# Side-chain replacements in a minibinder against GspS

The target was the type II secretion system pilot lipoprotein GspS from an unclassified Pantoea.

Target sequence: MKMTNRLRTCVFVFLATALSGCQQHPPAKTLQPQQLNQLSALVAGSNWTRDYCQRSDIPDQQTLMRGALGQAKTRGWNTAQIEPQMLSNAINQRYAALTKDNQTNAQKCAALNVAIAPFLSHMRG

Starting binder: MKEQIEELLEELEENGFSKGFSEMFTMILYFKPNGKDPTSTIEIILDIFSLNFGDFSEYEKFFLKLL

Co-folded model of the target and the binder:
């Protein structure tokens, strides 16, 4: 093994750190609060962009929810723990927050269009 | 503020983040809120970006400070 003395020590520590590194994302198939936040933000942002940004090409919420859950499955998230009612409630809360925000619609539309574009392209374009 | 943005972009590029982060910073400038608190819109944008671009959560507080 062509390793420096410090690398040999780091290899042993790295094995322990590698297990800790795997826990940056909780290793269990348990849905994390951050995952629900991300999925609800994606759908709420898409809903809001459809409604306020002249993006009538963006589909309805049910279609968006299926797409978001597809993204979660691609990432290996346990979508079976995502109850539709729980996701819908989070979406509605975040949509209301977007609407209440006192930034201009043009500013929100510019930001949301960029943020949701990768998601929309994966939904058959 | 501009200097802080440039330093963050360099750090993100060094950590393998793409040109999508430069677009994200321009979106933050559109939100240039006069208030001290981050808006709900910024929080939602950051959550969407975390989903699309992976783990940059350790840097999200820099976006909040640009406000």
């Amino acid at each position: 093994m062509k390793m420096t003395n410090r690398l040999r020590t780091c290899v042993f520590v790295f094995l322990a750190t590698a297990l800790s590194g795997c826990q940056q994302h909780p290793p269990a198939k348990t849905l994390q609060p951050q995952q629900l936040n991300q999925l609800s933000a994606l759908v709420a942002g898409s809903n809001w962009t459809r409604d306020y940004c002249q993006r009538s090409d963006i589909p309805d919420q049910q279609t968006l929810m299926r797409g978001a859950l597809g993204q979660a499955k691609t990432r290996g998230w346990n979508t079976a723990q995502i109850e539709p009612q729980m996701l819908s409630n989070a979406i509605n809360q975040r949509y209301a927050a977007l609407t209440k925000d006192n930034q201009t619609n043009a500013q929100k539309c510019a930001a949301l269009n960029v943020a949701i574009a990768p998601f929309l392209s994966h939904m058959r374009g | 503020m501009k200097e802080q943005i440039e330093e963050l972009l360099e750090e993100l590029e060094e950590n393998g983040f793409s040109k999508g982060f430069s677009e994200m910073f321009t979106m933050i400038l559109y939100f240039k809120p006069n208030g001290k608190d981050p808006t709900s819109t910024i929080e939602i944008i950051l959550d969407i970006f975390s989903l699309n671009f992976g783990d940059f959560s350790e840097y999200e507080k820099f976006f909040l400070k640009l406000l």

All structures and binding effects were computed predictions, not experimental measurements.

## p.Glu23Gln, p.Leu51Lys and p.Asp55Trp

Leu51, in the binder's third helix, lay against target Gln38, Leu39, Leu42, Arg75 and Trp77. Binder Glu23 grazed target Val114, and Asp55 had no steady partner. Carrying these replacements, the binder was predicted to bind worse than the starting design. No reliable pose emerged. Lysine may have been unwelcome among nonpolar groups and beside an arginine.

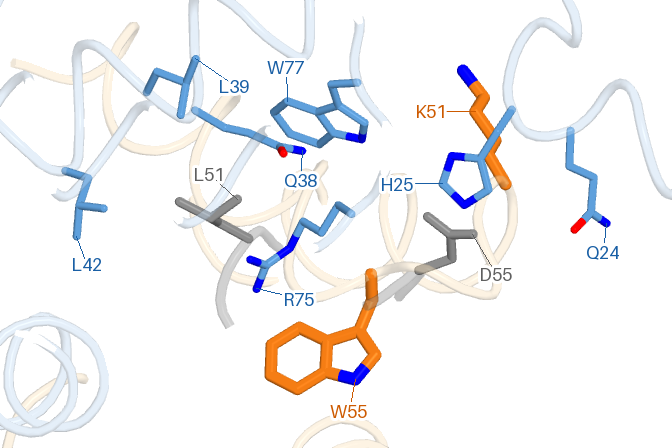
Replacements p.Leu51Lys and p.Asp55Trp overlaid on the earlier pose near target Leu42, Arg75 and Trp77, with old side chains gray, new ones orange and target residues blue. Only one of the repeated predictions is pictured each time, with dashes for its possible hydrogen bonds; some don't hold up in repeat predictions, and the text doesn't count them.

## p.Glu23Tyr, p.Phe31Tyr and p.Leu51Gly

Glu23 and Leu51 changed again, alongside second-helix Phe31, which rested on target Gln107 and Ala111. Relative to the running best, predicted association was essentially unaltered, and nothing was kept. Tyr23 met target Ala110, Tyr31 brushed Gln103, and Gly51 retained only the backbone hydrogen bond to Arg75. In a shifted pose, binder Phe53 reached target Gln38 and Leu39, perhaps compensating for the missing leucine.

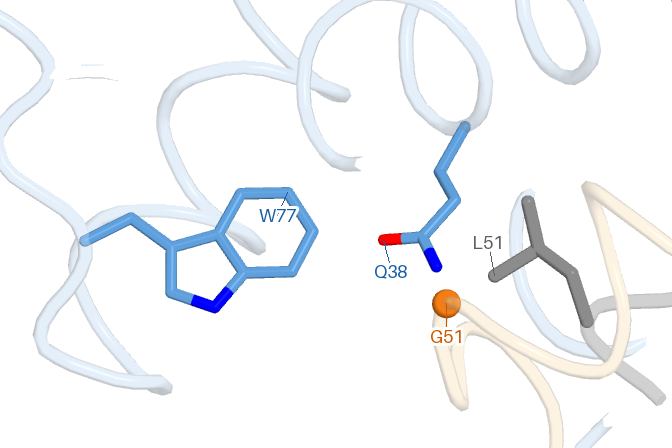
Replacement p.Leu51Gly near target Gln38 and Trp77, with the old binder overlaid on the new pose.

## p.Phe31Leu, p.Ser40Pro, p.Thr41Leu and p.Leu51Phe

Besides Phe31 and Leu51, this design changed the start of the third helix, where Ser40 touched target Ala97, and Thr41 touched Leu98 and hydrogen-bonded to Asp101. The prediction was greatly enhanced binding, making this the running best.

The pose shifted. Leu41 kept the backbone bond to target Asp101 and spread across Leu98, Gln103, Lys108, Ala111 and Leu112. Pro40 met target Ala97 and Asp101, Phe51 traded Leu39 for Gln71, and Leu31 only skimmed Ala111. Greater nonpolar burial probably helped, and proline suits a helix's first turn, but no replacement was isolated.

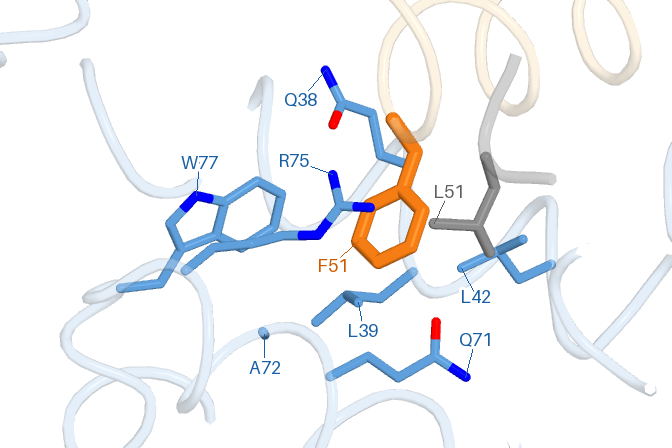
Replacement p.Leu51Phe among target Leu42, Gln71, Arg75 and Trp77.

## p.Thr39Ser, p.Ile44Ala and p.Tyr59Phe

Binder loop residue Thr39 hydrogen-bonded to target Asp101, third-helix Ile44 lay on Ala41, Arg94 and Leu98, and fourth-helix Tyr59 met Phe14. Bearing these replacements, the binder was expected to bind much less strongly. Ser39 kept its bond, Ala44 scarcely reached its neighbors, and Phe59 lost its partner. Contacts with target Leu7 and Cys10 also vanished as the pose moved, so the cost may have been distributed.

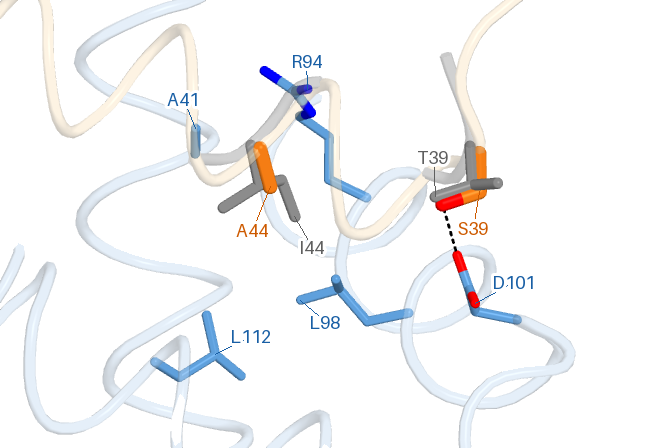
Replacements p.Ile44Ala and p.Thr39Ser near target Ala41, Leu98 and Asp101.

## p.Ile44Leu, p.Ile45Lys and p.Phe51His

Binder Ile44 and Phe51 flanked Ile45, which sat on target Ala111 and Leu112. Carrying these replacements, the binder was predicted to bind far worse than the running best. Its placement was uncertain. Burying lysine's charge against nonpolar residues was a plausible cause, as was the more polar ring at 51.

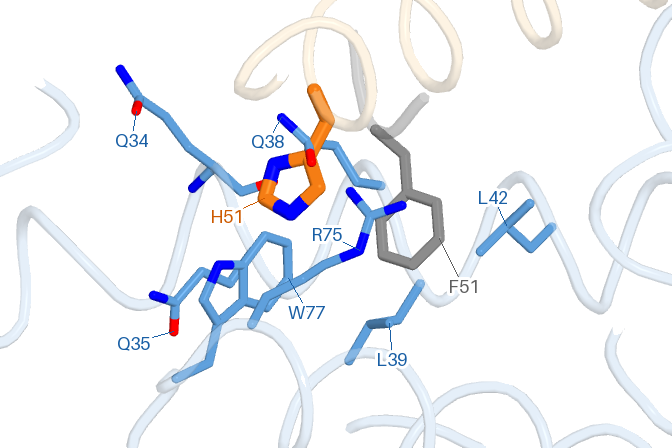
Replacement p.Phe51His overlaid on the earlier pose near target Leu42, Arg75 and Trp77.

## p.Glu10Lys, p.Ile45Leu and p.Ser50Asn

Binder Ile45 changed with Ser50, which touched target Gln38, and first-helix Glu10, which had no lasting contact. Relative to the running best, the replacements strengthened the modelled association and were carried forward. Lys10 remained unengaged, Leu45 met only target Ala111, and Asn50 grazed Gln38. These contacts did not explain the gain, although leucine generally favors helices more than isoleucine does.

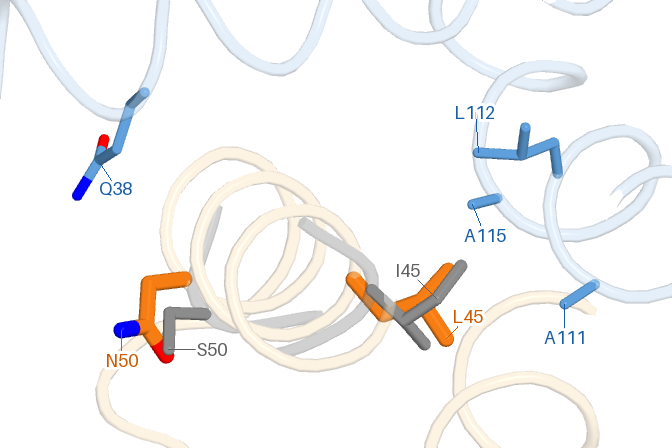
Replacements p.Ile45Leu and p.Ser50Asn near target Gln38, Ala111 and Leu112.

## p.Lys36Leu, p.Leu41Phe and p.Leu66Val

Binder Leu41 nestled among target Leu98, Gln103, Lys108 and Leu112, fourth-helix Leu66 touched Arg6 and Cys10, and loop residue Lys36 was unengaged. Binding was predicted to fall sharply. The pose shifted, Phe41 missed target Leu112, and neither Val66 nor Leu36 held a contact. The ring may have fitted less deeply than leucine, while valine was perhaps too short.

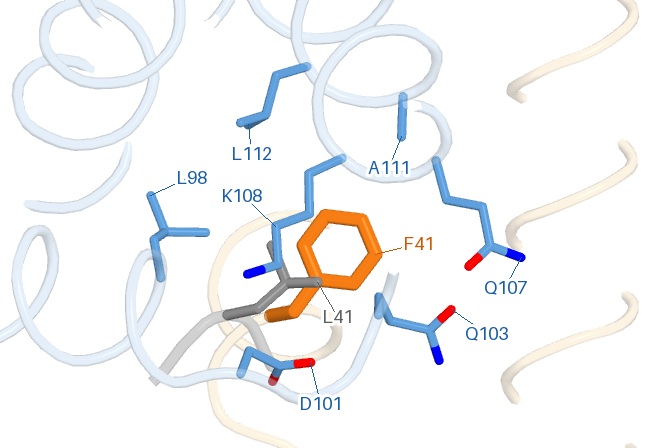
Replacement p.Leu41Phe among target Leu98, Lys108 and Leu112.

## p.Asn15Glu, p.Glu43Leu, p.Ile44Ala and p.Glu58Gly

Binder Ile44 changed with first-helix Asn15, which touched target Arg8, and with Glu43 and Glu58, which brushed Arg94 and Phe14, respectively. Bearing these replacements, the binder was expected to bind less strongly. In the altered pose, Glu15 and Gly58 lacked partners, while Leu43 and Ala44 made only glancing contact. Glycine may have loosened the fourth helix.

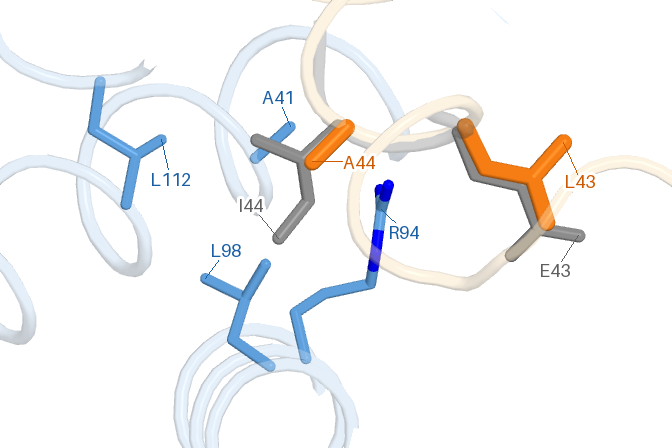
Replacements p.Ile44Ala and p.Glu43Leu near target Ala41, Arg94 and Leu98.

## p.Met24Phe, p.Asp47Val and p.Tyr59Val

Third-helix Asp47 formed a salt bridge with target Arg94 and touched Asn37, Gln38 and Ala41. Second-helix Met24 rested on target Ala115, and Tyr59 on Phe14. Carrying these replacements, the binder was predicted to bind far worse than the running best. Phe24 added target Val114, but Val47 could not pair with Arg94 and Val59 left Phe14. Losing both the charge pair and the aromatic contact probably outweighed the addition.

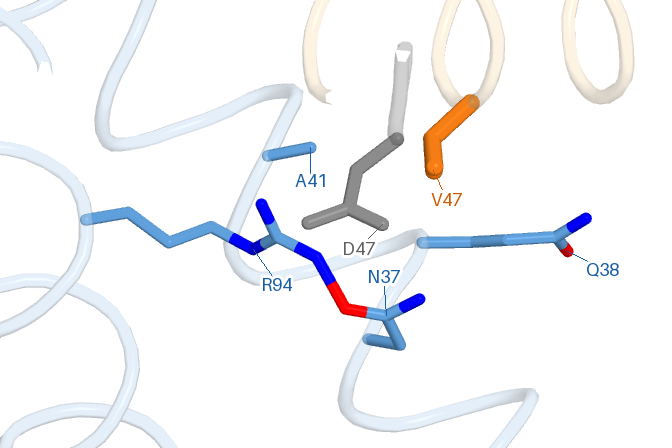
Replacement p.Asp47Val near target Gln38, Ala41 and Arg94.

## p.Pro40His, p.Asn52Asp and p.Leu66Glu

Binder Pro40 lay on target Ala97 and Asp101, Asn52 skimmed Arg75, Ala115 and Pro118, and Leu66 met Arg6 and Cys10. Relative to the running best, the replacements greatly weakened the computed association. No dependable pose remained. The new carboxylates may have been costly to bury, and histidine lacked proline's backbone restraint.

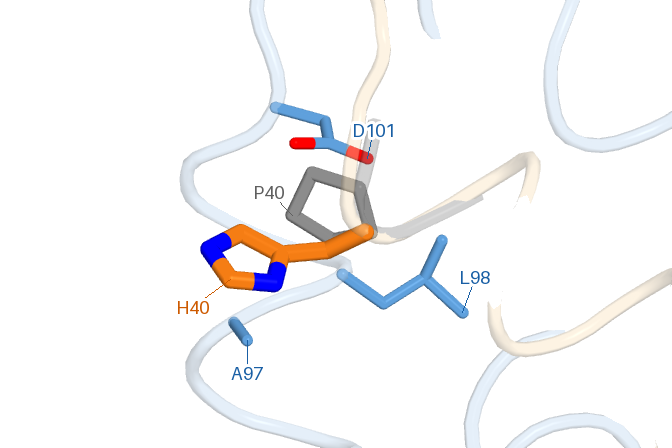
Replacement p.Pro40His near target Ala97, Leu98 and Asp101.

## p.Ile44Tyr, p.Asp47Gly and p.Phe62Gln

Binder Ile44 and Asp47 both contacted target Ala41 and Arg94, while fourth-helix Phe62 met Phe14. The prediction was strongly reduced binding. Tyr44 hydrogen-bonded to the backbone of target Ala41 and Gly45, but Gly47 lost the salt bridge and Gln62 disengaged. Binder residues 39–41 also shed contacts, suggesting that the large ring had displaced the start of the helix.

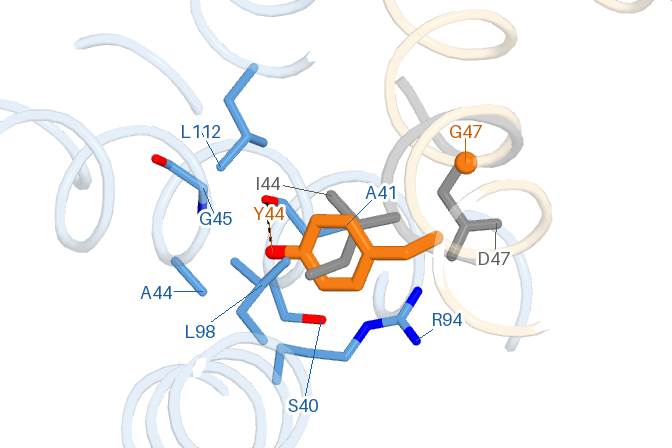
Replacements p.Ile44Tyr and p.Asp47Gly near target Ala41, Gly45 and Arg94.

## p.Glu11Tyr, p.Glu43Ser, p.Ile48Arg and p.Asn50Asp

Third-helix Ile48 sat against target Ala41, Leu42 and Ala115. Binder Glu11, Glu43 and Asn50 lightly touched target Leu7, Arg94 and Gln38, respectively. Bearing these replacements, the binder was expected to bind much less strongly. It could not be placed reliably. A long, charged arginine in isoleucine's nonpolar seat was the likeliest cause.

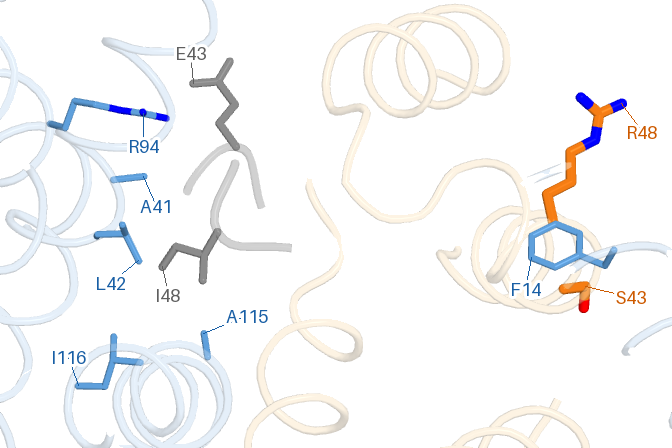
Replacements p.Ile48Arg and p.Glu43Ser overlaid on the earlier pose near target Leu42, Arg94 and Ala115.

## p.Asn15Glu, p.Met24Leu and p.Ile44Ala

Binder Asn15 touched target Arg8, Met24 touched Ala115, and Ile44 covered Ala41, Arg94 and Leu98. Carrying these replacements, the binder was predicted to bind better, and it became the running best.

Glu15 formed a salt bridge with target Arg8 and touched Val11, Leu24 spanned Val114 and Ala115, and Ala44 again made little contact. The new charge pair and packing plausibly helped. Because Glu15 and Ala44 had appeared together in a design that fared worse, their value seemed to depend on the accompanying replacements.

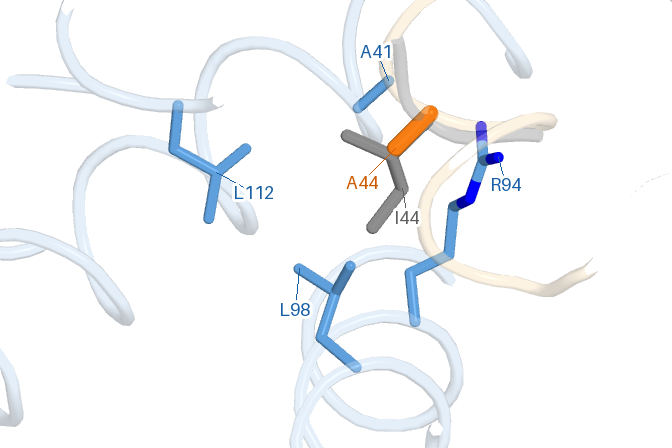
Replacement p.Ile44Ala near target Ala41, Arg94 and Leu98.

## p.Leu12Trp, p.Glu43Asp and p.Asp47Ala

Binder Leu12 grazed target Leu7 and Glu43 grazed Arg94, the salt-bridge partner of Asp47. Relative to the running best, the replacements weakened the predicted association. Trp12 met target Phe12, Ala47 kept only Gln38, and Asp43 took over the bridge. The pose shifted and binder Leu41 left target Leu98, suggesting that a bridge made one turn earlier was not equivalent.

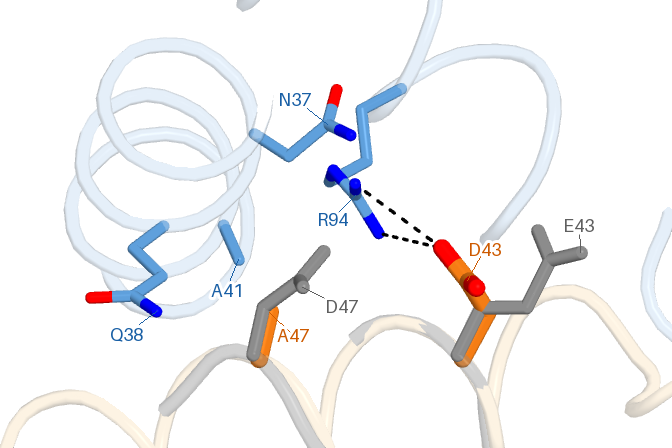
Replacements p.Asp47Ala and p.Glu43Asp near target Gln38 and Arg94.

## p.Met1Ser, p.Asn52Ile and p.Leu64Glu

Third-helix Asn52 rested on target Pro118, whereas binder Met1 and Leu64 had no steady partners. A large drop in binding was predicted. Ile52 still met target Pro118, and Ser1 and Glu64 stayed unengaged, though binder Leu31 and Leu41 each lost a contact. The contacts hardly accounted for so large an effect; glutamate at 64 may have disturbed the binder's own packing.

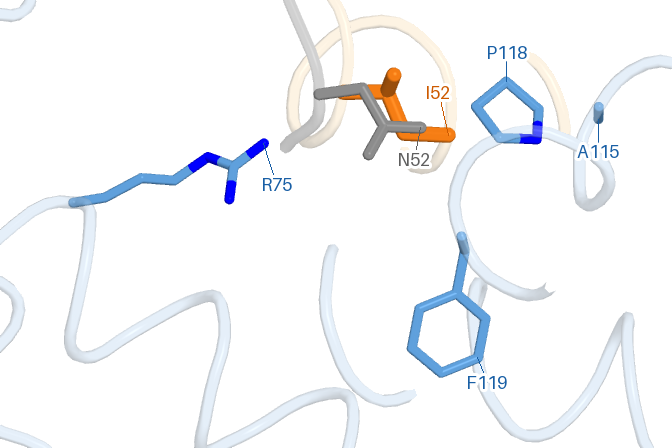
Replacement p.Asn52Ile near target Arg75, Ala115 and Pro118.

## p.Glu7Arg, p.Glu15Asp and p.Phe62Gln

In the binder's first helix, Glu7 touched target Met3 and Glu15 engaged Arg8 and Val11; farther along, Phe62 met target Phe14. Bearing these replacements, the binder was expected to bind much less strongly. All three positions lost contact as the pose moved. Aspartate was perhaps too short for the bridge, and glutamine a poor substitute for an aromatic ring.

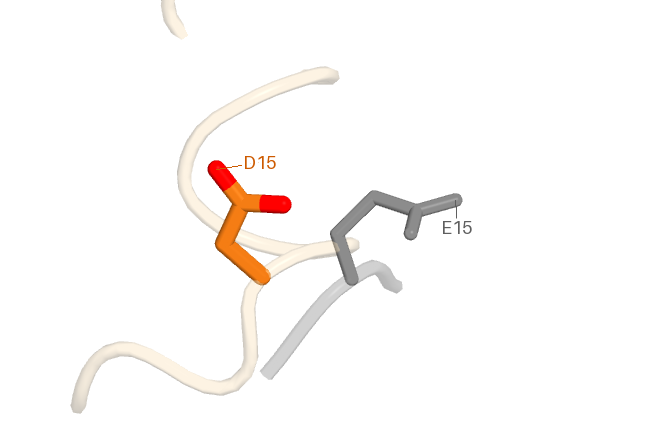
Replacement p.Glu15Asp, with the old binder overlaid on the new pose and no target residue close enough to draw.

## p.Gln4Val, p.Ala44Trp and p.Phe62Val

Binder Gln4 brushed target Met3, Ala44 skimmed Ala41, Arg94 and Leu98, and Phe62 lay on Phe14. Carrying these replacements, the binder was predicted to bind worse than the running best. Val4 packed on target Met3 and Val62 kept Phe14. Trp44 hydrogen-bonded to the backbone of target Ala41 and reached Leu112, Ala115 and Ile116. However, binder Leu24, Leu31 and Leu41 each lost a contact, so its bulk may have crowded out neighboring interactions.

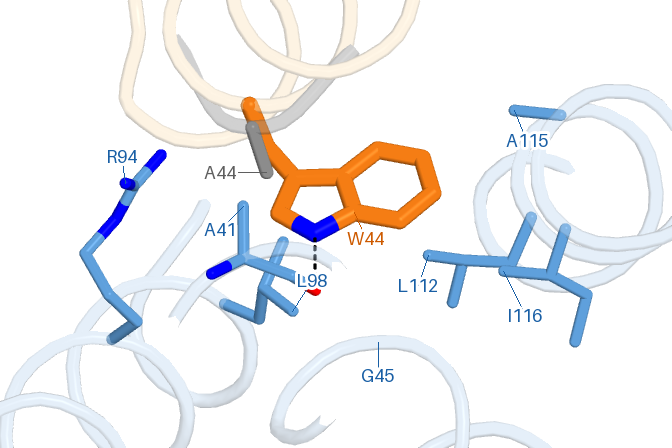
Replacement p.Ala44Trp among target Ala41, Leu98, Leu112 and Ile116.

## p.Glu11Ala, p.Glu43Ile, p.Ala44Phe and p.Phe62Tyr

Binder Glu11 hydrogen-bonded to target Thr4 and touched Leu7, Glu43 and Ala44 both grazed Arg94, and Phe62 met Phe14. Relative to the running best, the replacements greatly weakened the modelled association. Phe44 packed broadly, reaching target Gly45 and Leu112, but the other three disengaged. The pose moved and binder Thr39 lost its bond to target Asp101, again suggesting displacement by a ring at 44.

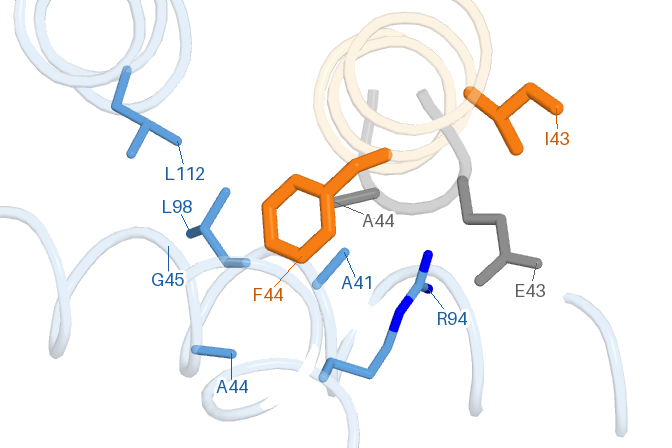
Replacements p.Ala44Phe and p.Glu43Ile near target Ala41, Arg94 and Leu112.

## What the predictions favored

The best design overall came from p.Asn15Glu, p.Met24Leu and p.Ile44Ala, added to the retained p.Phe31Leu, p.Ser40Pro, p.Thr41Leu, p.Leu51Phe, p.Glu10Lys, p.Ile45Leu and p.Ser50Asn. It was predicted to bind far better than the starting binder, with a confidently modelled interface.

Final binder: MKEQIEELLKELEEEGFSKGFSELFTMILYLKPNGKDPTPLIEALLDIFNFNFGDFSEYEKFFLKLL

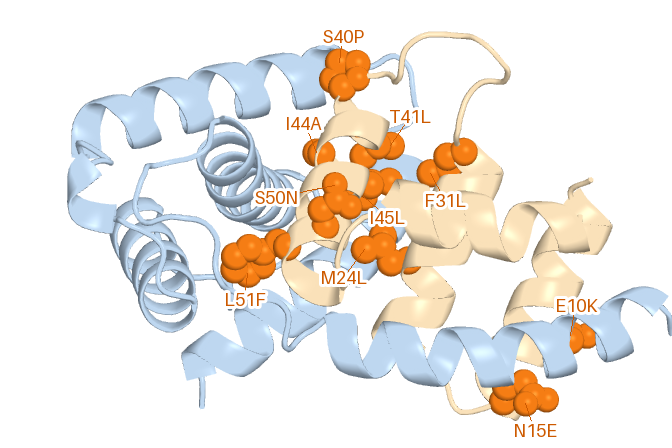
The final complex, with the target pale blue, the binder pale orange and side chains differing from the start as orange spheres.

The predictions favored a largely nonpolar third helix on the binder: proline at 40, leucines at 41 and 45 against the target's Leu98–Leu112 region, isoleucine at 48, and phenylalanine at 51 beside target Arg75 and Trp77. Alanine sufficed at 44. Binder Leu24 extended the packing to target Val114 and Ala115, while Tyr59, Phe62, Phe63 and Leu66 covered target Phe14, Leu7 and Arg6.

The favored polar pairings were binder Asp47 with target Arg94, binder Glu15 with target Arg8, binder Glu11 with target Thr4, and binder Thr39 and the Leu41 backbone with target Asp101.

Since replacements always came in groups, the warnings remained inferences. The predictions disfavored designs with positive charges at binder positions 45, 48 or 51, aromatic rings at 41 or 44, no aspartate at 47, or polar residues at 62 or 66. Extra contacts at one position were no guarantee of stronger predicted binding when neighboring positions lost theirs.